# Mutating a nanobody against a four helix bundle protein

One lysine stood out on the target, a four helix bundle protein from candidate phyla bacteria. It lay on a helix, and all three binding loops (CDRs) of the starting nanobody converged on it.

Target sequence: MLIKDFTDILAWQKAQSLAVSVITMLGKNDDITLKYEIIKAALSVPSAIAAGFERRSQGEFKEFLYLAKAKASEVRTLLLVAKDIQEIDQSTCDDLMSQVEDVSKLTYGFIKTFIDKDKKKKTTEAVA

Starting nanobody: EVQLVESGGGLVQAGGSLRLSCVASGIDVGKDIMAWYRQPPGNERDWVATIFRTDTGYADSVKGRFTVSRDNAKNTLYLQMNSLEPEDTATYYCWDVDNGIWGQGTLVTVSS

Modelled complex:
């Protein structure tokens, strides 16, 4: 792998920014029933990416990237609940949801670089 | 139909510069995760750079020398390659990560 530090991974960088946004935008609001659950899920995303980077194989790394994507979906679910019970406003929800979608897309895009690289070793451009 | 067409490759002396272009049709390069890969002769494809929205990432071997960018009005992805070294000799491919589509490649040869 040509990446030397997980902080160079775009998916990690955006996951870190999402976690900071969640804490900044929601952390001081005591009226949010699910505040702690949202924050914990948001922190789990960059944590899973970082943990996966430190594993010894690309297969293990991919497993942690799928876990990170699952945790991003958990953040999405909790945000939708918080919006539906009117504890966060539309603007806050839209901002955080956009960040969740970017993180999910980048995480899956990174997973695909492992899958498509292996596929290209066996079946070059001629297949595409 | 999605299509990616690279151009701008050629022969260049070590220390020189080239700018590669990847013109896209059937997708919006401004919305997709786009990447550059390269395949040195007789070797596997290696990641070079990725761009998504305003965010970019680079392989360590090219950091500070290569810059990925795009022009959304022209639906074109660019790779500016400076301070080229013989080790940069490869066929360069653009890749739409979201759609899984590769271009045909453009050959860059860096002579010592």
């Amino acid at each position: 792998m040509l990446i030397k530090d997980f902080t160079d991974i775009l998916a990690w960088q955006k996951a870190q920014s999402l976690a900071v946004s969640v804490i900044t935008m929601l952390g001081k609001n005591d009226d949010i029933t699910l505040k702690y659950e949202i924050i914990k899920a948001a922190l789990s995303v960059p944590s899973a990416i970082a943990a996966g980077f430190e594993r010894r194989s690309q297969g293990e790394f991919k497993e942690f990237l799928y876990l990170a994507k699952a945790k991003a979906s958990e953040v999405r679910t909790l945000l939708l609940v918080a919006k539906d019970i009117q504890e966060i406003d539309q603007s806050t929800c839209d901002d955080l949801m956009s960040q969740v979608e970017d993180v999910s897309k980048l995480t899956y895009g990174f997973i695909k670089t492992f899958i498509d690289k292996d596929k290209k070793k066996k079946t070059t451009e001629a297949v595409a | 139909e999605v299509q990616l067409v690279e151009s701008g490759g050629g022969l260049v002396q070590a220390g020189g510069s080239l700018r590669l272009s990847c013109v896209a049709s059937g997708i919006d390069v401004g919305k997709d995760i786009m990447a550059w890969y390269r395949q040195p002769p007789g070797n596997e494809r290696d990641w070079v750079a990725t761009i998504f929205r305003t965010d970019t990432g680079y392989a360590d071997s090219v950091k500070g020398r290569f810059t990925v960018s795009r022009d959304n009005a022209k639906n074109t992805l660019y790779l500016q390659m400076n301070s080229l070294e013989p080790e940069d000799t490869a066929t360069y491919y653009c890749w739409d990560v979201d759609n899984g589509i590769w271009g045909q490649g453009t050959l860059v040869t860096v002579s010592s």

That lysine was K105. Numbering ran sequentially along each chain and followed no antibody scheme. Every structure here was modelled, and every binding outcome was predicted rather than measured.

## D32E and I33S

Both mutations fell in the binder's CDR1, where D32 grazed target K105 and I33 rested against K105 and L106. For this pair, predicted binding was far lower, and the starting design remained the running best.

No reliable pose emerged. Serine probably left L106 without its hydrophobic partner, though the longer acid at position 32 may also have mattered.

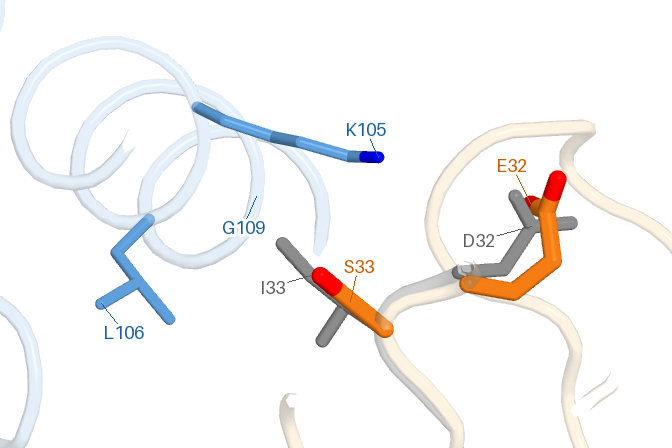
D32E and I33S overlaid on the earlier pose, with old side chains gray, new ones orange, and target K105, L106 and G109 blue. In every panel, a dashed line is a polar contact in that particular model; the discussion ignores those that don't recur across predictions.

## G57S and G100S

Binder G57 in CDR2 brushed target L10, while G100 in CDR3 had no steady partner. With serine at both, the binder was predicted to hold more tightly and became the running best.

S57 made a hydrogen bond to the backbone of target D8, and S100 lightly touched target K112. The pose shifted, and binder W95 lost its packing against target D116. Serine adds a hydroxyl and restricts the backbone more than glycine, so either mutation could have helped.

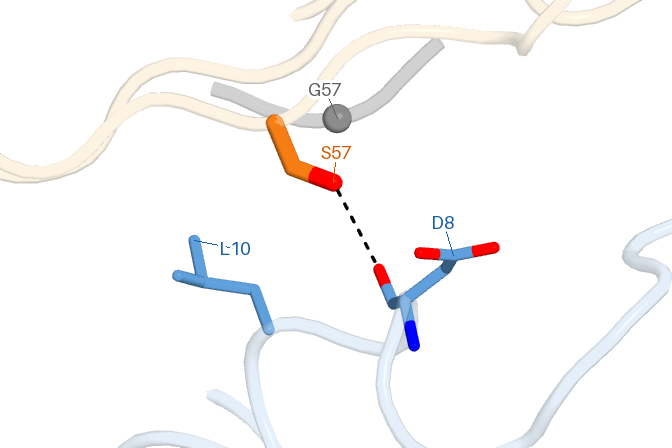
G57S beside target D8 and L10.

## T50I and W95Q

In the running best, T50 in CDR2 just reached target L10, and W95 in CDR3 lay against target T113. When binding was computed for this variant, the result was a large loss, and neither mutation was kept.

The complex could not be modelled with confidence. Glutamine offered less packing surface than tryptophan, and isoleucine added bulk where a hydroxyl had been. Either could have disturbed the fit.

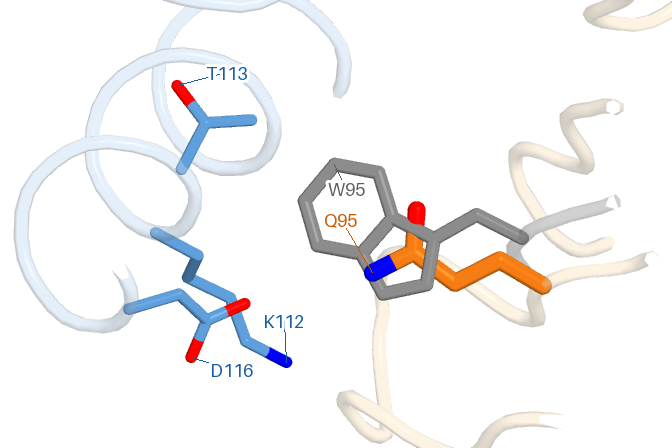
W95Q with target K112, T113 and D116.

## K31S and R53E

Binder K31 in CDR1 made a backbone hydrogen bond to target K105. R53 in CDR2 lay against target D102 and formed a salt bridge with it. The predicted outcome was a large loss of binding, so the running best stood.

No dependable pose was found. R53E put an acid where the binder had faced another acid, making repulsion a likely cause, although K31S was not tested alone.

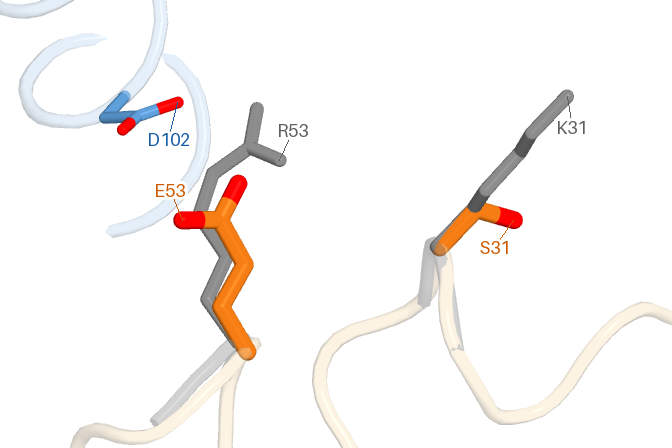
R53E and K31S overlaid on the earlier pose, with target D102.

## F52V and R53T

The binder's F52 spread its ring across target D102, K105 and L106, while its CDR2 neighbor R53 paired with D102. For these mutations, modelled binding was much lower, and both were dropped.

The variant had no convincing placement on the target. A small valine would struggle to span three residues, and threonine cannot form a salt bridge, so packing and charge pairing were probably removed together.

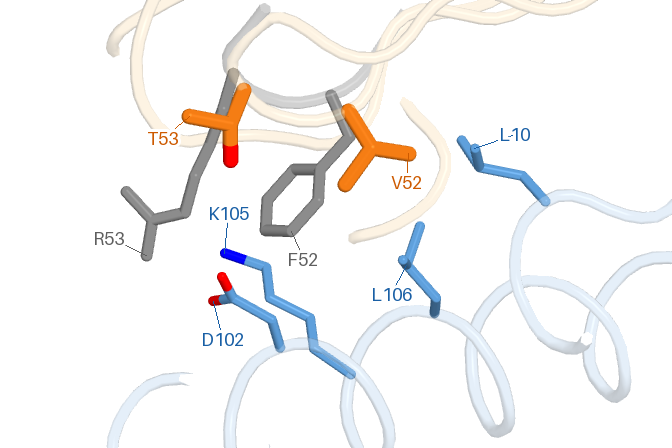
F52V and R53T overlaid on the earlier pose, with target L10, D102, K105 and L106.

## K31E

This single mutation reversed the charge of a CDR1 residue that held target K105 through its backbone. The variant was predicted to bind more tightly than the running best and took its place.

E31 kept the backbone hydrogen bond, while binder R53 lost its packing against target D102 but retained the salt bridge. No new contact explained the gain. Reduced repulsion from the target's lysines may have helped in this particular pose.

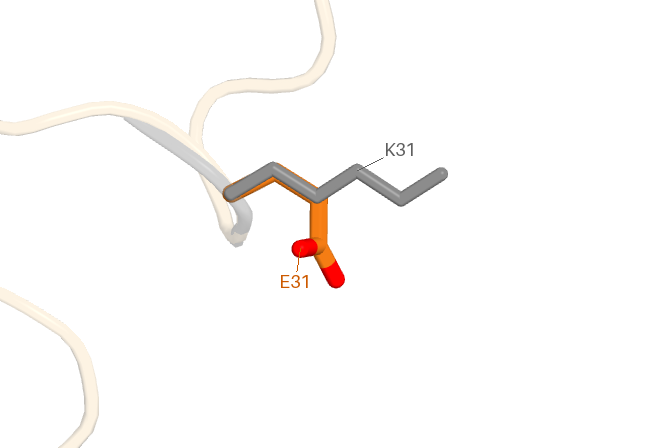
K31E, with no target residue near enough to be drawn.

## D32R and R53V

Binder D32 sat at the fringe of target K105, and R53 still paired with target D102. The computed result for this variant was a large loss of binding relative to the running best, which stayed unchanged.

Its pose was uncertain. Valine could not replace the salt bridge, and the new arginine may have been repelled by K105. A positive charge in CDR1 apparently did not substitute for one in CDR2.

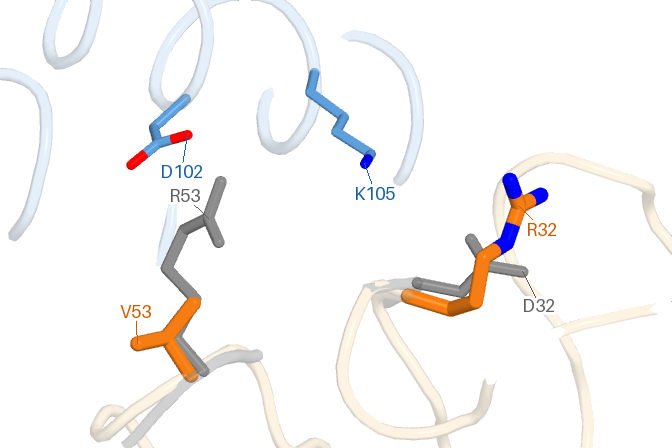
D32R and R53V overlaid on the earlier pose, with target D102 and K105.

## D55Y and S100V

Binder D55 in CDR2 formed a salt bridge with target K14, and S100 by now made a hydrogen bond to target K112. The outcome of replacing both was a steep fall in predicted binding, and the variant was set aside.

No trustworthy complex was obtained. Each mutation took a polar partner away from a target lysine and supplied a bulkier, more hydrophobic group, a plausible reason for the fall.

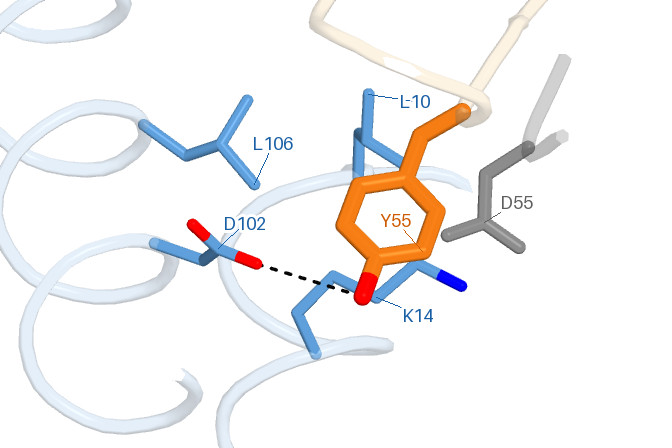
D55Y among target L10, K14, D102 and L106.

## E31R and W95R

Arginine replaced both binder E31, whose backbone bonded to target K105, and W95, which leaned on target T113. For this pair, predicted binding was far higher, and the variant became the running best.

R95 made a hydrogen bond to the backbone of target K112, while R31 only skimmed K105. The pose shifted and brought in more of the binder's framework: Y37 bonded to the backbone of target T113, and W47 settled against T113 and F114.

A flexible arginine may have allowed a closer approach than the rigid tryptophan, although neither mutation was isolated. The return of a positive residue at position 31 showed that an acid there was not required.

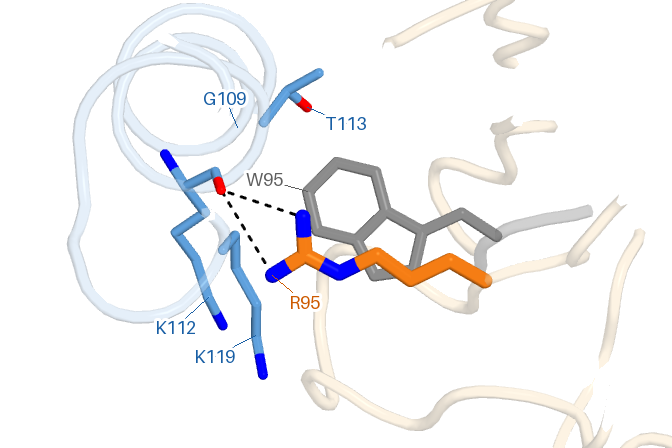
W95R with target G109, K112, T113 and K119.

## T56S and R95W

Binder T56 in CDR2 made only glancing contact with target L10, and R95 held the backbone of target K112. With serine at 56 and tryptophan restored at 95, the binder was predicted to be far looser, so the running best was retained.

S56 touched L10 just as lightly. W95 packed against target K112 and T113, but the newly gained contacts of binder Y37 and W47 disappeared. Since T56S changed little, this supported the inference that R95 let the framework engage.

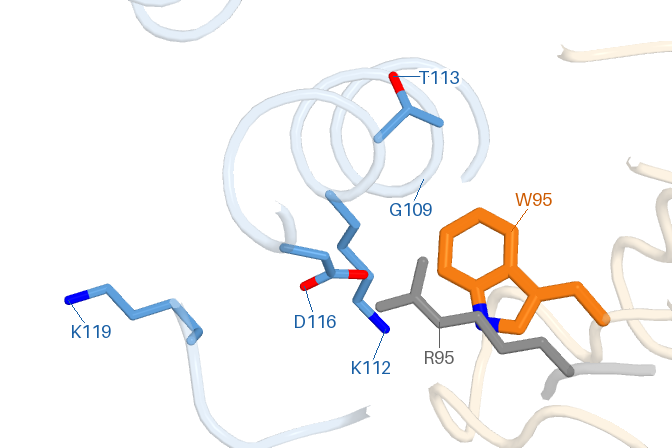
R95W with target G109, K112, T113, D116 and K119.

## R31L and D55N

Binder R31 grazed target K105, while D55 rested on target L10 and paired with K14. When binding was modelled, the result was a loss relative to the running best, and neither mutation was carried forward.

L31 regained the backbone hydrogen bond to K105. N55 stayed against L10 but lost the salt bridge. Asparagine has nearly the shape of aspartate without its charge, so the missing charge was the likelier cause, though R31L could have contributed.

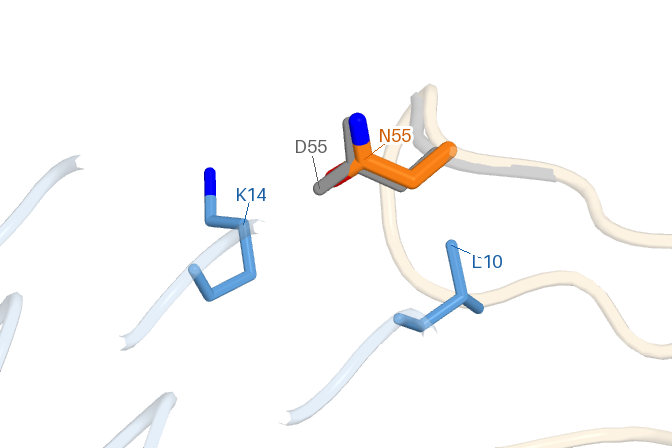
D55N beside target L10 and K14.

## D32N and N99H

Both binder residues were peripheral, with D32 brushing target K105 and N99 in CDR3 brushing target K112. The predicted outcome was a large loss of binding, and the running best stood.

The new residues made the same faint contacts, which did not explain the loss. Elsewhere, binder Y37 lost its hydrogen bond to target T113, so one of the original residues may have supported the loop shape that seated the binder.

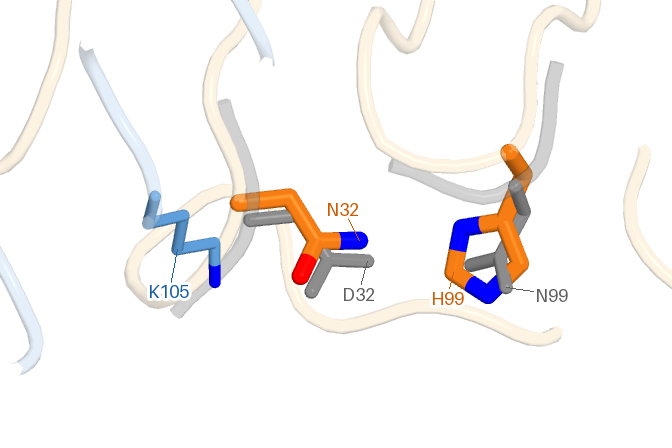
N99H and D32N, with target K105.

## R95G and V97T

In CDR3, R95 bonded to the backbone of target K112. V97 nestled against target G109 and K112 and made its own backbone hydrogen bond to K112. For these mutations, computed binding was far lower, and both were discarded.

No pose could be assigned confidently. Glycine removed the whole side chain at 95, while threonine put a hydroxyl where valine had covered the flat helix surface at G109. Either could have loosened CDR3.

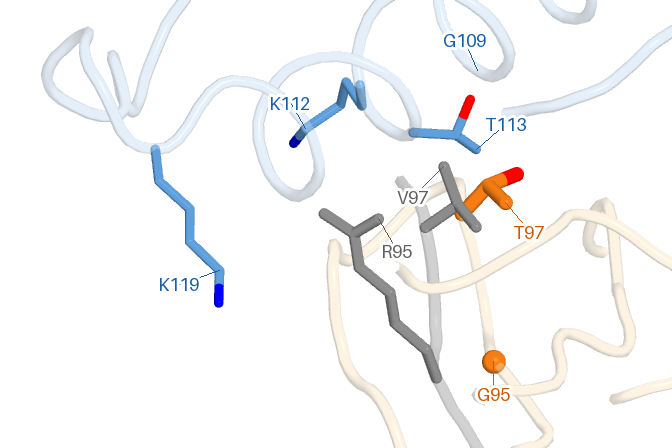
V97T and R95G with target G109, K112, T113 and K119.

## F52W and D55S

Binder F52 covered target D102, K105 and L106, and D55 met target L10 and K14. This variant was predicted to bind more loosely than the running best and was not kept.

W52 covered the same three residues, and S55 stayed on L10 without the bridge to K14. Binder D60 gained a hydrogen bond to target L2, backbone to backbone, while binder R53 lost its packing on D102. The larger ring seemed to fit, so the missing salt bridge was again a plausible, unproven cause.

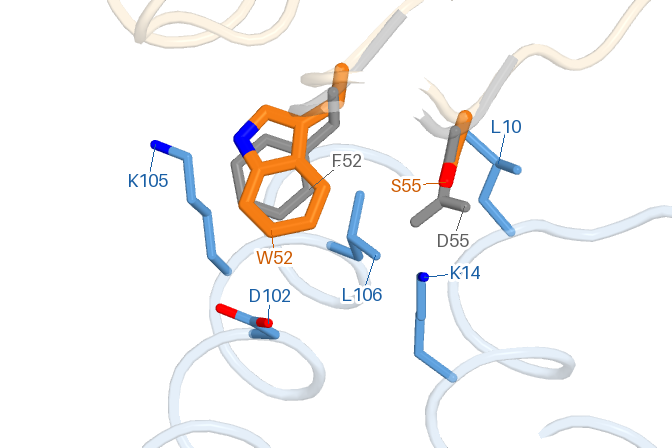
F52W and D55S with target L10, K14, D102, K105 and L106.

## D55E and D98S

Binder D55 lay on target L10 and paired with K14. D98 in CDR3 formed a salt bridge with target K105 and a backbone hydrogen bond to K112. The computed result of changing both was a large loss of binding, leaving the running best in place.

The modelled pose was unreliable. Serine removed the charged partner of K105, and glutamate, although still acidic, may have been too long for the space beside L10.

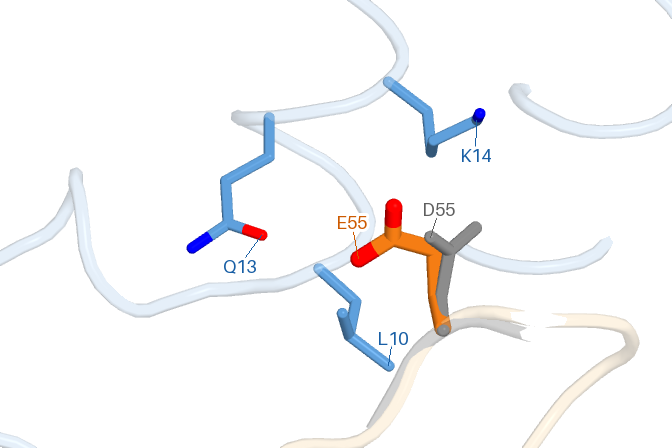
D55E overlaid on the earlier pose, with target L10, Q13 and K14.

## R53N and D98W

Binder R53 and D98 formed salt bridges with target D102 and K105 respectively, about one helical turn apart. The outcome of these mutations was a large drop in predicted binding, and neither was retained.

No credible complex emerged. Two neutral replacements probably broke both bridges, and the bulky tryptophan may also have crowded CDR3.

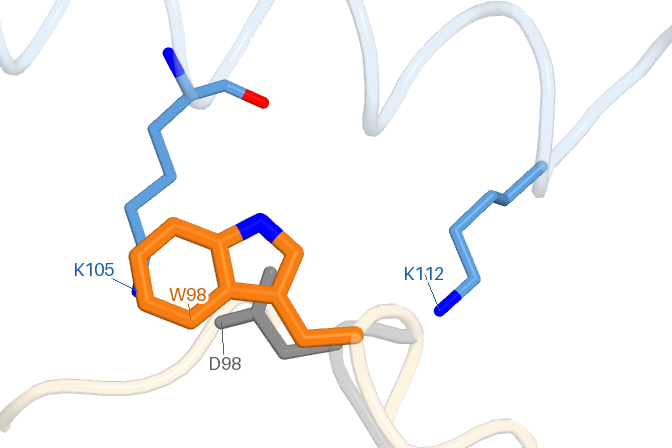
D98W overlaid on the earlier pose, with target K105 and K112.

## The overall best design

The best design carried K31R, G57S, W95R and G100S. It had a confidently modelled interface and was predicted to bind far better than the start.

Final nanobody: EVQLVESGGGLVQAGGSLRLSCVASGIDVGRDIMAWYRQPPGNERDWVATIFRTDTSYADSVKGRFTVSRDNAKNTLYLQMNSLEPEDTATYYCRDVDNSIWGQGTLVTVSS

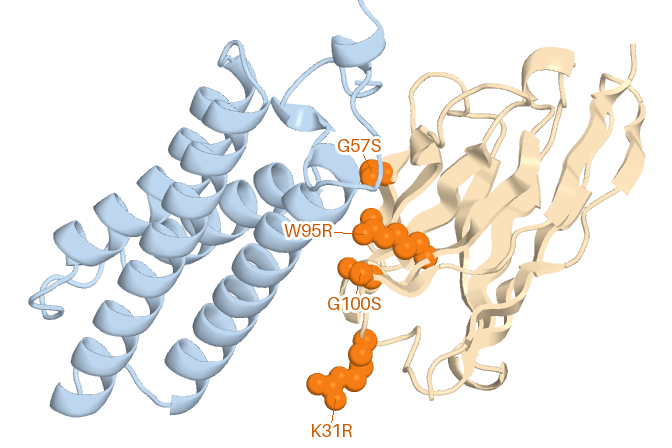
The whole final complex, with the target pale blue, the binder pale orange, and side chains that differ from the start as orange spheres.

## What this target wanted from a binder

The predictions favored a hydrophobic center ringed by matched charges. Binder I33 and an aromatic residue at 52 covered target K105 and L106, V97 lay over G109, and T50, D55 and S57 gathered around L10. Salt bridges joined binder R53, D55 and D98 to target D102, K14 and K105 respectively. Framework D60 and K63, never mutated, paired with target K4 and D8.

Near target K112, the predictions favored arginine at binder position 95 and a small hydrogen bonding residue, serine, at 100. With R95 present, framework Y37 could reach target T113, and W47 could reach T113 and F114. Position 31 showed no consistent charge preference.

Variants that removed a salt bridge, shrank the central hydrophobic residues or replaced binder D32 were all predicted to bind worse. Those mutations came in pairs, so they marked changes to avoid without establishing the cost of each alone.